# Fitting an antibody to a helical surface of a sigma-70 region 4 protein

The site posed a problem of mixed chemistry: leucines and a tyrosine offered hydrophobic surface, while arginines among them brought positive charge that a binder had to accommodate. The target was an RNA polymerase sigma-70 region 4 domain-containing protein from Streptomyces carminius, and the binder was an antibody Fv. All structures and binding outcomes described here were computed, and none was measured.

Target: MPAAYAAFCAPRRDVYTRYVAVRLGCRQLGEELAQAALGDLAMVWSEALQSASPAALAWNLLRSRIAARSSCSRGKGLHRVLPADQADALTLRYRVGVPLGQAADLLGISDREMAALVRTALRGLTDPACIS

Starting design: VH: QVQLVQSGAEVKKPGSSVKVSCKASGGSLSNSIISWVRQAPGQGLEWMGGIIVDLGTANYAQKFQGRVTITADESTSTAYMELSSLRSEDTAVYYCARSSRFIPPGLFFVWGKGTTVTVSS VL: QSVLTQPPSVSAAPGQKVTISCSGSSSNSGRGIVSWYQQLPGTAPKLLIYDNKIRSSGIPDRFSGSKSGTSATLGITGLQTGDEADYYCGTSGKSGDYGYVFGGGTKLTVL

Modelled complex:
Amino acid sequence: MPAAYAAFCAPRRDVYTRYVAVRLGCRQLGEELAQAALGDLAMVWSEALQSASPAALAWNLLRSRIAARSSCSRGKGLHRVLPADQADALTLRYRVGVPLGQAADLLGISDREMAALVRTALRGLTDPACIS
Amino acid sequence: QVQLVQSGAEVKKPGSSVKVSCKASGGSLSNSIISWVRQAPGQGLEWMGGIIVDLGTANYAQKFQGRVTITADESTSTAYMELSSLRSEDTAVYYCARSSRFIPPGLFFVWGKGTTVTVSS
Amino acid sequence: QSVLTQPPSVSAAPGQKVTISCSGSSSNSGRGIVSWYQQLPGTAPKLLIYDNKIRSSGIPDRFSGSKSGTSATLGITGLQTGDEADYYCGTSGKSGDYGYVFGGGTKLTVL
């Protein structure tokens, strides 16, 4: 595989694993799906480099692996009560516990966009309509 | 917006117990963590513990482990904190505060007005 | 056991600026997220700043938060007499006492 692909994957493998483990409650499944998603990225690496954001494409491949494996788990917790982008932002920031800048990089969005997602997501969780 | 309504002031003797209630008004406690925070006269805020209402799972600060019990009744949208073996040092205002169960505790967006507990001979 | 250290008091005249620091032990970063609370005299605390720097709804922009390393700072500009209050930082605990930890509090006096 190209050196650029390896350099892209190395810093992401652990945090992808932790995200899936937290979201699905299983570290083994976290390791399996993170590896599968990065393997999917290898198959489309040329397309990813031509895209607006290789990070966003890689993240969507991870979402696809989660969706294919465990549809009922997708309906639990944050992802049941918030839009997927907002749920991912809170999961990365508060459950995995990564800095805001790293979370933004993983989703392929700006720090300003990540801060807005976090703010909107938290407002949605404290709104009386959402809580009931 | 959901409000947290706490039970009234209490005067207790040393060695007794107190049970303070915290009821949601204008909504429910679904998807909530209810935390209890106390403040002795002239002192700072002290987190005592909290409960994930939907799961009934409570967590306590080490200082209070064994003396505090936090419970919730989801059908009445009410959380409770019971502190046993009261001492004069337990004289304080006791607040309940609400956060989301979907994130770790510490984003207390809603607070009760507090319940004064006085422990005196 | 996490400890968050704040100065016990600060004071300044109306219109001036103050900062309130919040520093911890070697384990104080917890999940790396600090919140700030304002407690006006005779009232319950109110969440002022969360996620280190995000203002709660309705909080004016003269209140700001930042975090650098293991230290967090609450900044207040254009001080008003109504800002006279106790200010607390807080974070999730990391040591054997899992849960939440408040700083000792800072009394702000507006002279």
């Amino acid at each position: 595989m190209p050196a650029a692909y390896a350099a892209f994957c190395a810093p992401r493998r652990d945090v992808y694993t932790r995200y899936v483990a937290v979201r699905l409650g299983c570290r083994q499944l976290g390791e399996e799906l993170a590896q599968a998603a990065l393997g999917d990225l290898a198959m489309v690496w040329s397309e990813a480099l031509q895209s607006a954001s290789p990070a966003a494409l890689a993240w969507n491949l991870l979402r696809s692996r989660i969706a294919a494996r465990s549809s009922c788990s997708r309906g639990k917790g944050l992802h049941r009560v918030l839009p997927a982008d907002q749920a991912d932002a809170l999961t990365l920031r508060y459950r995995v516990g990564v800095p805001l800048g790293q979370a933004a990089d993983l989703l392929g969005i700006s720090d300003r966009e990540m801060a807005a997602l976090v703010r909107t997501a938290l407002r949605g969780l404290t709104d009386p309509a959402c809580i009931s | 917006q959901v409000q947290l309504v706490q039970s009234g002031a209490e005067v207790k003797k040393p060695g007794s117990s107190v049970k303070v209630s915290c009821k949601a008004s204008g909504g429910s406690l679904s998807n909530s963590i209810i935390s209890w925070v106390r403040q002795a006269p002239g002192q700072g805020l002290e987190w005592m513990g909290g409960i994930i209402v939907d799961l009934g799972t409570a967590n306590y600060a080490q200082k209070f482990q064994g003396r505090v019990t936090i419970t919730a009744d989801e059908s009445t949208s009410t959380a409770y904190m019971e502190l046993s073996s009261l001492r004069s040092e337990d004289t304080a205002v006791y607040y309940c505060a609400r956060s989301s169960r979907f994130i770790p505790p510490g984003l207390f967006f809603v607070w009760g007005k507090g319940t004064t507990v006085t422990v005196s001979s | 056991q996490s400890v968050l250290t704040q100065p016990p008091s600060v004071s300044a005249a109306p219109g001036q600026k103050v900062t309130i620091s919040c520093s911890g032990s070697s384990s104080n970063s917890g999940r790396g997220i600090v919140s700030w609370y304002q407690q006006l005299p005779g009232t319950a605390p109110k969440l002022l700043i969360y996620d280190n720097k995000i203002r709660s709804s309705g909080i004016p922009d003269r209140f700001s938060g930042s975090k650098s390393g293991t230290s967090a700072t609450l900044g207040i500009t254009g001080l008003q007499t109504g800002d006279e209050a106790d200010y607390y930082c807080g974070t999730s605990g990391k040591s054997g006492d899992y849960g939440y930890v408040f700083g000792g509090g800072t009394k702000l006096t507006v002279l």

Numbering runs sequentially along each chain, without an antibody scheme. Residues marked heavy or light belong to the binder, and all others to the target. Initially, CDR-H3 lay against Leu78, Tyr94, Leu122 and Leu125, while the light chain reached Arg93, Tyr94 and the helix bearing Val118 and Arg119.

## Around Tyr94

Trial 1 made light Y50W, replacing a framework tyrosine that rested on Leu122. The swap was predicted to strengthen binding and became the running best. The tryptophan kept Leu122 and both packed against Tyr94 and hydrogen-bonded to it. Its larger ring probably bridged the two residues, outweighing a few contacts lost elsewhere.

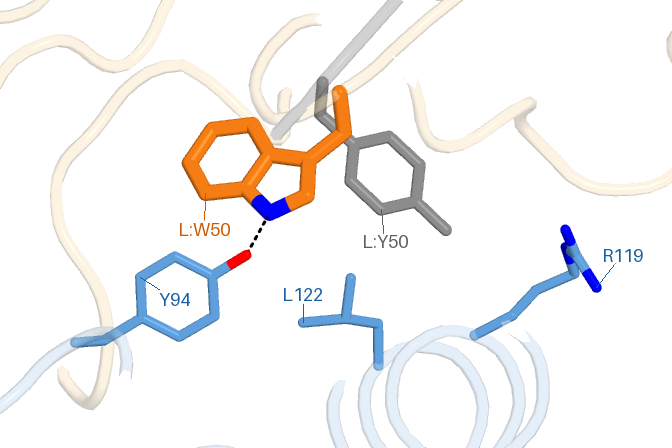
Light Y50W beside Tyr94, Arg119 and Leu122, with the old side chain gray, the new one orange and target residues blue. Each close-up shows one of several predicted models, with close polar atoms joined by dashes; the description keeps to bonds found in a majority of the models.

Trial 2 introduced light I33L at a CDR-L1 residue touching Tyr94. Predicted binding weakened sharply, and no reliable pose emerged. Leucine is as hydrophobic as isoleucine but branches farther from the backbone, so shape probably mattered here.

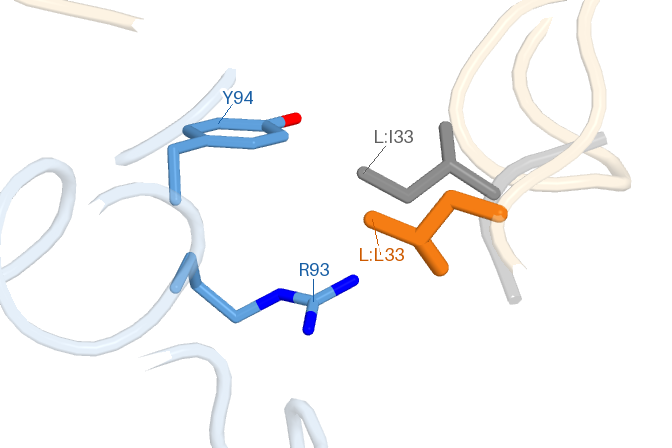
Light I33L near Arg93 and Tyr94.

Trial 3 combined heavy S100T, heavy P104Y and light G30V. The serine had contacted Leu125 and the proline Tyr94, while the glycine had no stable partner. The set was predicted to weaken binding greatly. The complex could not be placed with confidence; losing a proline and a glycine may have reshaped the loops, but no swap was isolated.

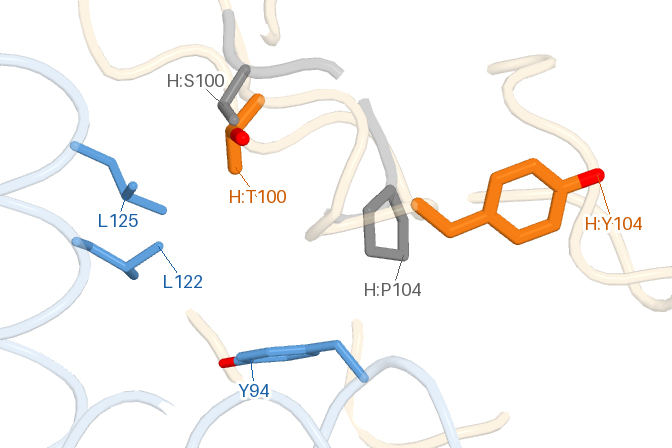
Heavy S100T and P104Y with Tyr94, Leu122 and Leu125.

Trial 4 returned to the isoleucine against Tyr94 with light I33D. A large loss of binding was predicted, again without a dependable pose. Although Arg93 lay nearby, a carboxylate apparently could not replace the isoleucine's particular fit.

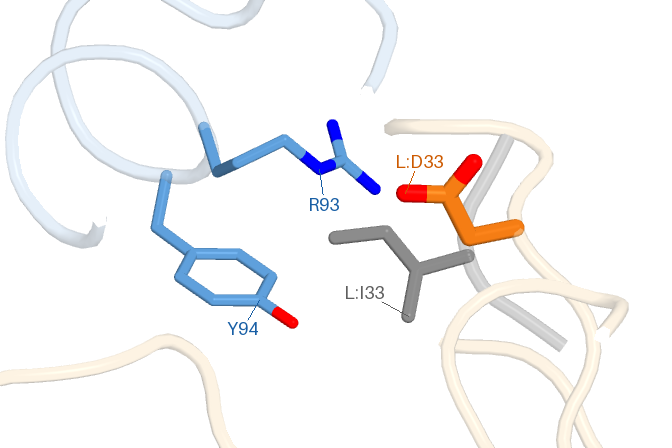
Light I33D alongside Arg93 and Tyr94.

## CDR-H3 and its light-chain neighbours

In trial 5, heavy F109Y altered a ring resting on Thr126. It was predicted to strengthen binding and was carried forward. The tyrosine kept that contact, heavy Phe102 regained Val81, and light Trp50 lost Leu122. No new hydrogen bond appeared, so the contacts did not clearly explain the gain.

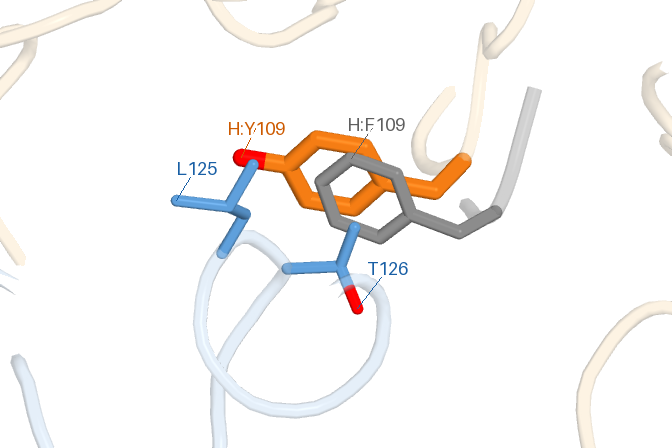
Heavy F109Y next to Leu125 and Thr126.

Trial 6 joined heavy I103E, heavy L107V and light W50Y, whose old side chains engaged Tyr94, Leu122 and Tyr94, respectively. Together they were predicted to weaken binding severely. No credible pose remained. Undoing trial 1 probably contributed, as might placing a charge against an aromatic ring.

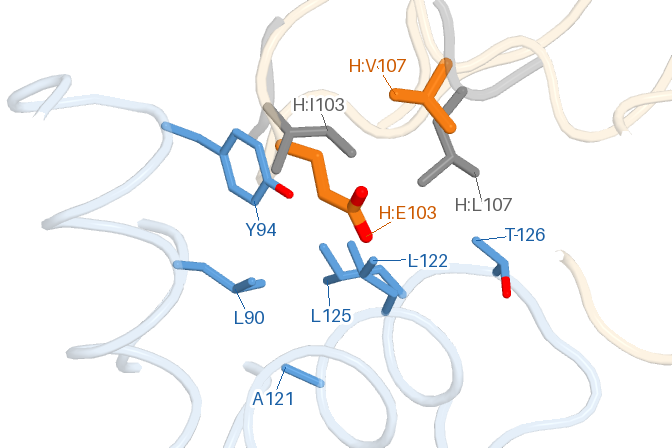
Heavy I103E and L107V, overlaid on the earlier design's pose, with Tyr94, Leu122 and Leu125.

Trial 7 comprised heavy F102Y, heavy I103V, light I54Y and light S57G. Heavy Phe102 had covered Gly77, Leu78, Val81 and Leu125, and heavy Ile103 had met Tyr94. Light Ile54 only grazed Tyr94, Val118, Arg119 and Leu122, and light Ser57 had no lasting contact. Modelled binding became much weaker. Heavy Tyr102 lost Val81, heavy Val103 added Leu122, and light Tyr54 reached Ala115. Light Trp50 traded its hold on Tyr94 for Leu122, a plausible cost that could not be assigned to one swap.

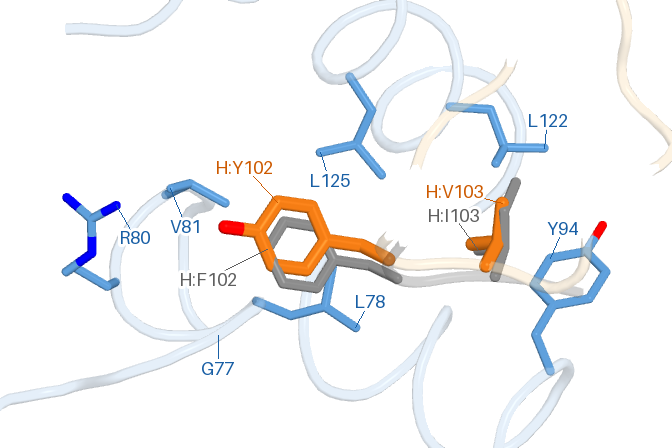
Heavy F102Y and I103V among Gly77, Leu78, Val81, Tyr94 and Leu125.

Trial 8 tested light D51E, where the aspartate formed a salt bridge with Arg93 and also hydrogen-bonded to and packed against Tyr94. The swap was predicted to weaken binding drastically, leaving the pose uncertain. Since the charge was unchanged, the extra methylene probably pushed the carboxylate out of register with its partners.

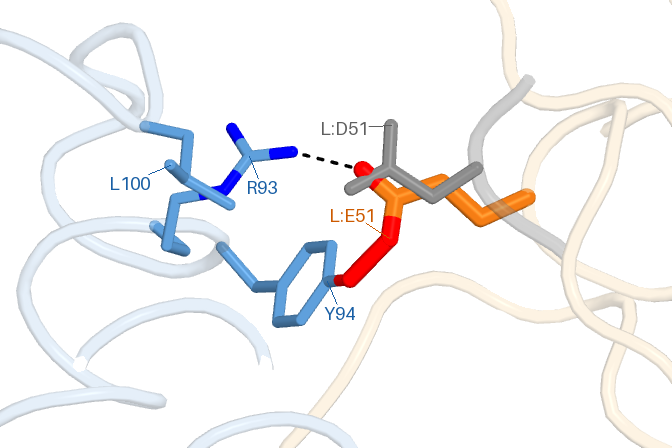
Light D51E with Arg93, Tyr94 and Leu100.

## From Ala115 to Pro128

Trial 9 brought together heavy G27W, heavy L107F and light I54L. The glycine had no steady partner, the leucine touched Leu122, and the isoleucine still only skimmed the target. Stronger binding was predicted, and all three swaps entered the running best. Heavy Trp27 lay on Pro128, heavy Phe107 spanned Leu122 and Thr126, and light Leu54 settled against Leu100, Ala115 and Val118. Broader nonpolar coverage was the likely benefit, though the individual shares were unresolved.

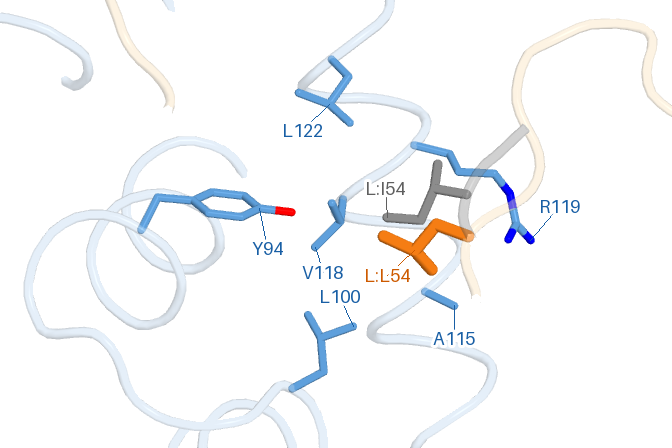
Light I54L amid Leu100, Ala115, Val118 and Arg119.

Trial 10 applied light W50F, L54Y and R55E. The tryptophan had held Tyr94, the leucine had covered Leu100, Ala115 and Val118, and the arginine had brushed Arg119. This combination was predicted to weaken binding substantially. Light Phe50, unable to hydrogen-bond through its side chain, left Tyr94 for Leu122, and light Tyr54 exchanged Val118 for Arg119. Light Glu55 formed no salt bridge with Arg119, so the charge reversal apparently offered little compensation.

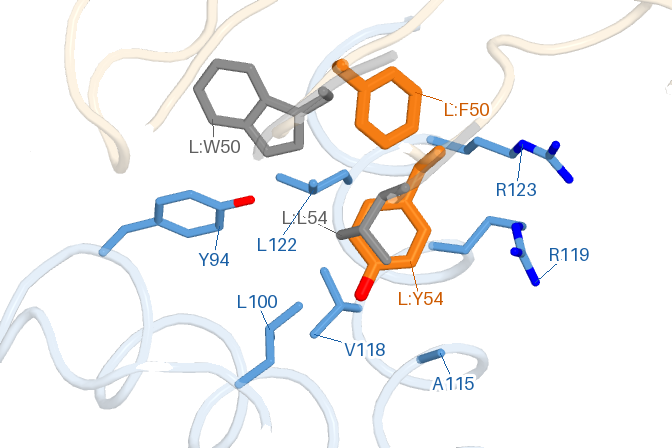
Light L54Y and W50F with Tyr94, Leu100, Val118, Arg119 and Leu122.

Trial 11 combined heavy W27G, heavy F107L, light W50Y and light D97G. The three aromatics had contacted Pro128, Leu122 with Thr126, and Tyr94, respectively; the aspartate had no regular contact. Predicted binding fell steeply. The pose shifted, the glycine missed Pro128, heavy Leu107 missed Thr126, light Tyr50 made no hydrogen bond, and light Leu54 slipped off Leu100 and Ala115. The large rings may have jointly steadied the binder's orientation.

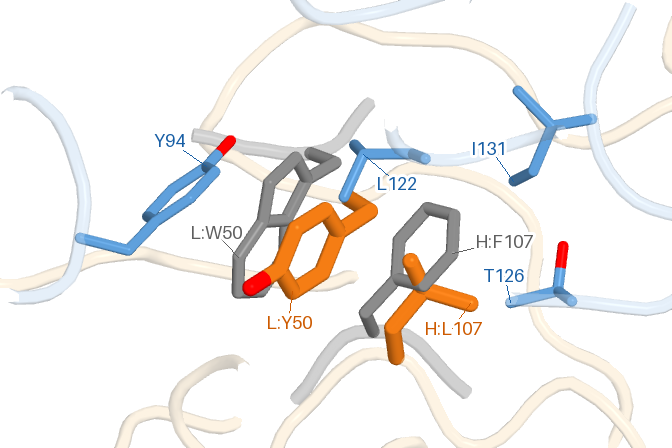
Light W50Y and heavy F107L near Tyr94, Leu122 and Thr126.

In trial 12, heavy S100G removed a side chain that by then only brushed Leu125. It was predicted to weaken binding considerably, and no trustworthy pose was found. So slight a contact hardly explained this; the serine may instead have supported the shape of CDR-H3.

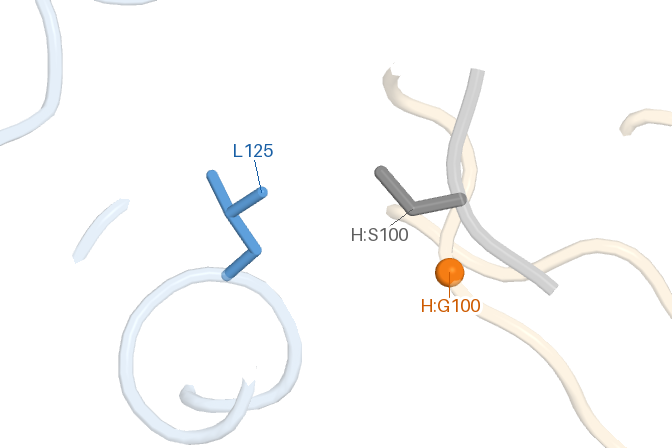
Heavy S100G beside Leu125.

## CDR-L2 and the heavy-chain loops

Trial 13 made heavy S30R, L55K and I103V, plus light S57H. Heavy Ser30 had grazed Ile131 and heavy Ile103 had touched Tyr94 and Leu122, while the other two lacked stable contacts. The four swaps were predicted to strengthen binding and were retained. Light His57 packed against Arg123 and hydrogen-bonded to it, light Leu54 added Arg119, and the backbone of light Arg55 hydrogen-bonded to Arg119. Heavy Val103 kept only Tyr94, and heavy Arg30 and Lys55 added no firm contact. Closer engagement of CDR-L2 was a plausible explanation, although no swap was tested alone.

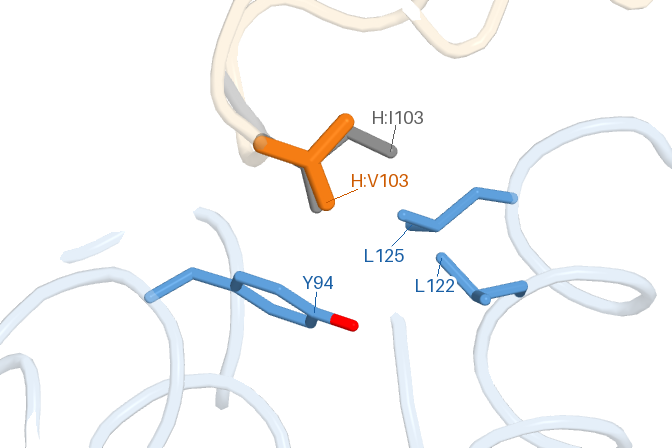
Heavy I103V with Tyr94, Leu122 and Leu125.

Trial 14 combined heavy F102N with light I33L, L54V and R55K. The old residues had respectively engaged Gly77, Leu78 and Leu125; Arg93 and Tyr94; the Val118 patch; and Arg119. Far weaker binding was predicted, with no well-defined pose. Light I33L had been damaging alone, and asparagine probably suited the leucine-rich patch poorly.

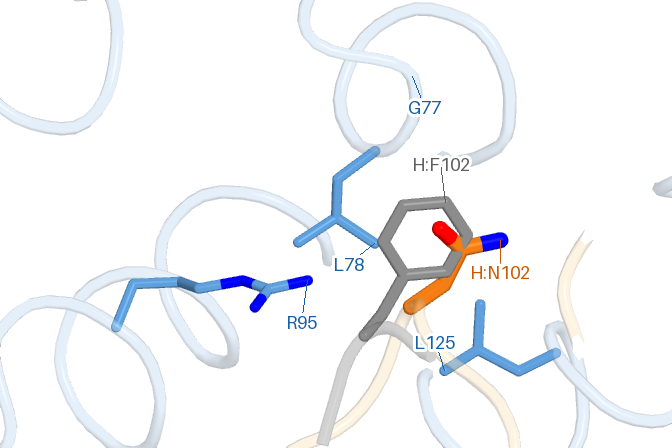
Heavy F102N, overlaid on the earlier design's pose, with Gly77, Leu78 and Leu125.

Trial 15 isolated light L54V, shortening the side chain that covered Leu100, Ala115, Val118 and Arg119. This was predicted to weaken binding. Valine retained only Arg119, and the hydrogen bonds from light Trp50 and Arg55 disappeared. Leucine's reach evidently helped seat the surrounding residues.

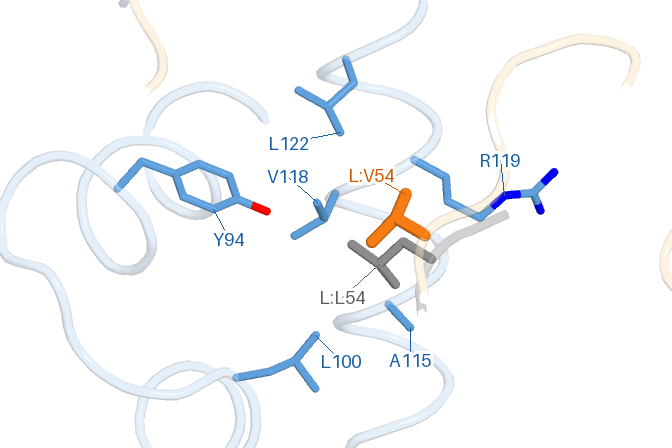
Light L54V facing Leu100, Ala115, Val118 and Arg119.

Trial 16 introduced heavy N31R at a residue in marginal contact with Ile131. Predicted binding was essentially unchanged, and the swap was not kept. The arginine hydrogen-bonded to the Ile131 backbone, but such a peripheral bond may merely have replaced one to water.

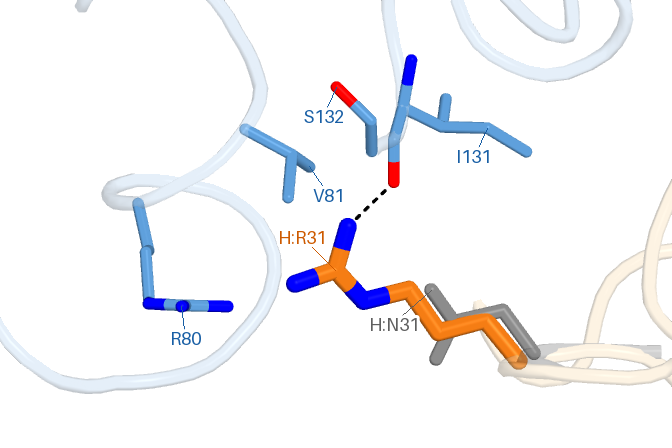
Heavy N31R near Arg80, Val81, Ile131 and Ser132.

## What the predictions favored

The best design came from trial 13 and carried heavy G27W, S30R, L55K, I103V, L107F and F109Y with light Y50W, I54L and S57H. It was predicted to bind far more strongly than the start, with a confidently modelled interface.

Final design: VH: QVQLVQSGAEVKKPGSSVKVSCKASGWSLRNSIISWVRQAPGQGLEWMGGIIVDKGTANYAQKFQGRVTITADESTSTAYMELSSLRSEDTAVYYCARSSRFVPPGFFYVWGKGTTVTVSS VL: QSVLTQPPSVSAAPGQKVTISCSGSSSNSGRGIVSWYQQLPGTAPKLLIWDNKLRSHGIPDRFSGSKSGTSATLGITGLQTGDEADYYCGTSGKSGDYGYVFGGGTKLTVL

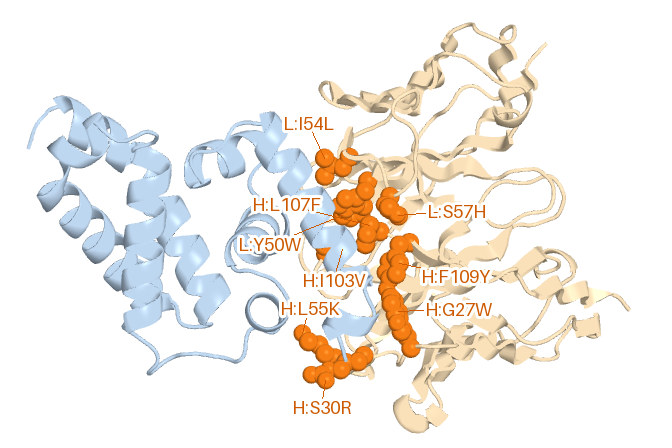
The whole final complex, with the target pale blue, the binder pale orange and side chains that differ from the start as orange spheres.

The predictions favored a closely fitted enclosure of Tyr94: a large, hydrogen-bonding tryptophan at light 50, isoleucine at light 33, and a short acid at light 51 that also paired with Arg93. Heavy Val103 and Pro104 completed it. Light 54 called for leucine's reach toward Leu100, Ala115 and Val118, and heavy 109 preferred tyrosine to phenylalanine. Aromatics at heavy 27, 102 and 107 covered Pro128, Leu78, Leu122 and Leu125, and light His57 met Arg123, though none of these was tested singly.

The changes to avoid were leucine or aspartate at light 33, a longer acid at light 51, smaller side chains at light 50 or 54, and glycine at heavy 100. Near Tyr94, preserving charge or hydrophobicity was not enough to maintain predicted binding unless the shape was preserved too.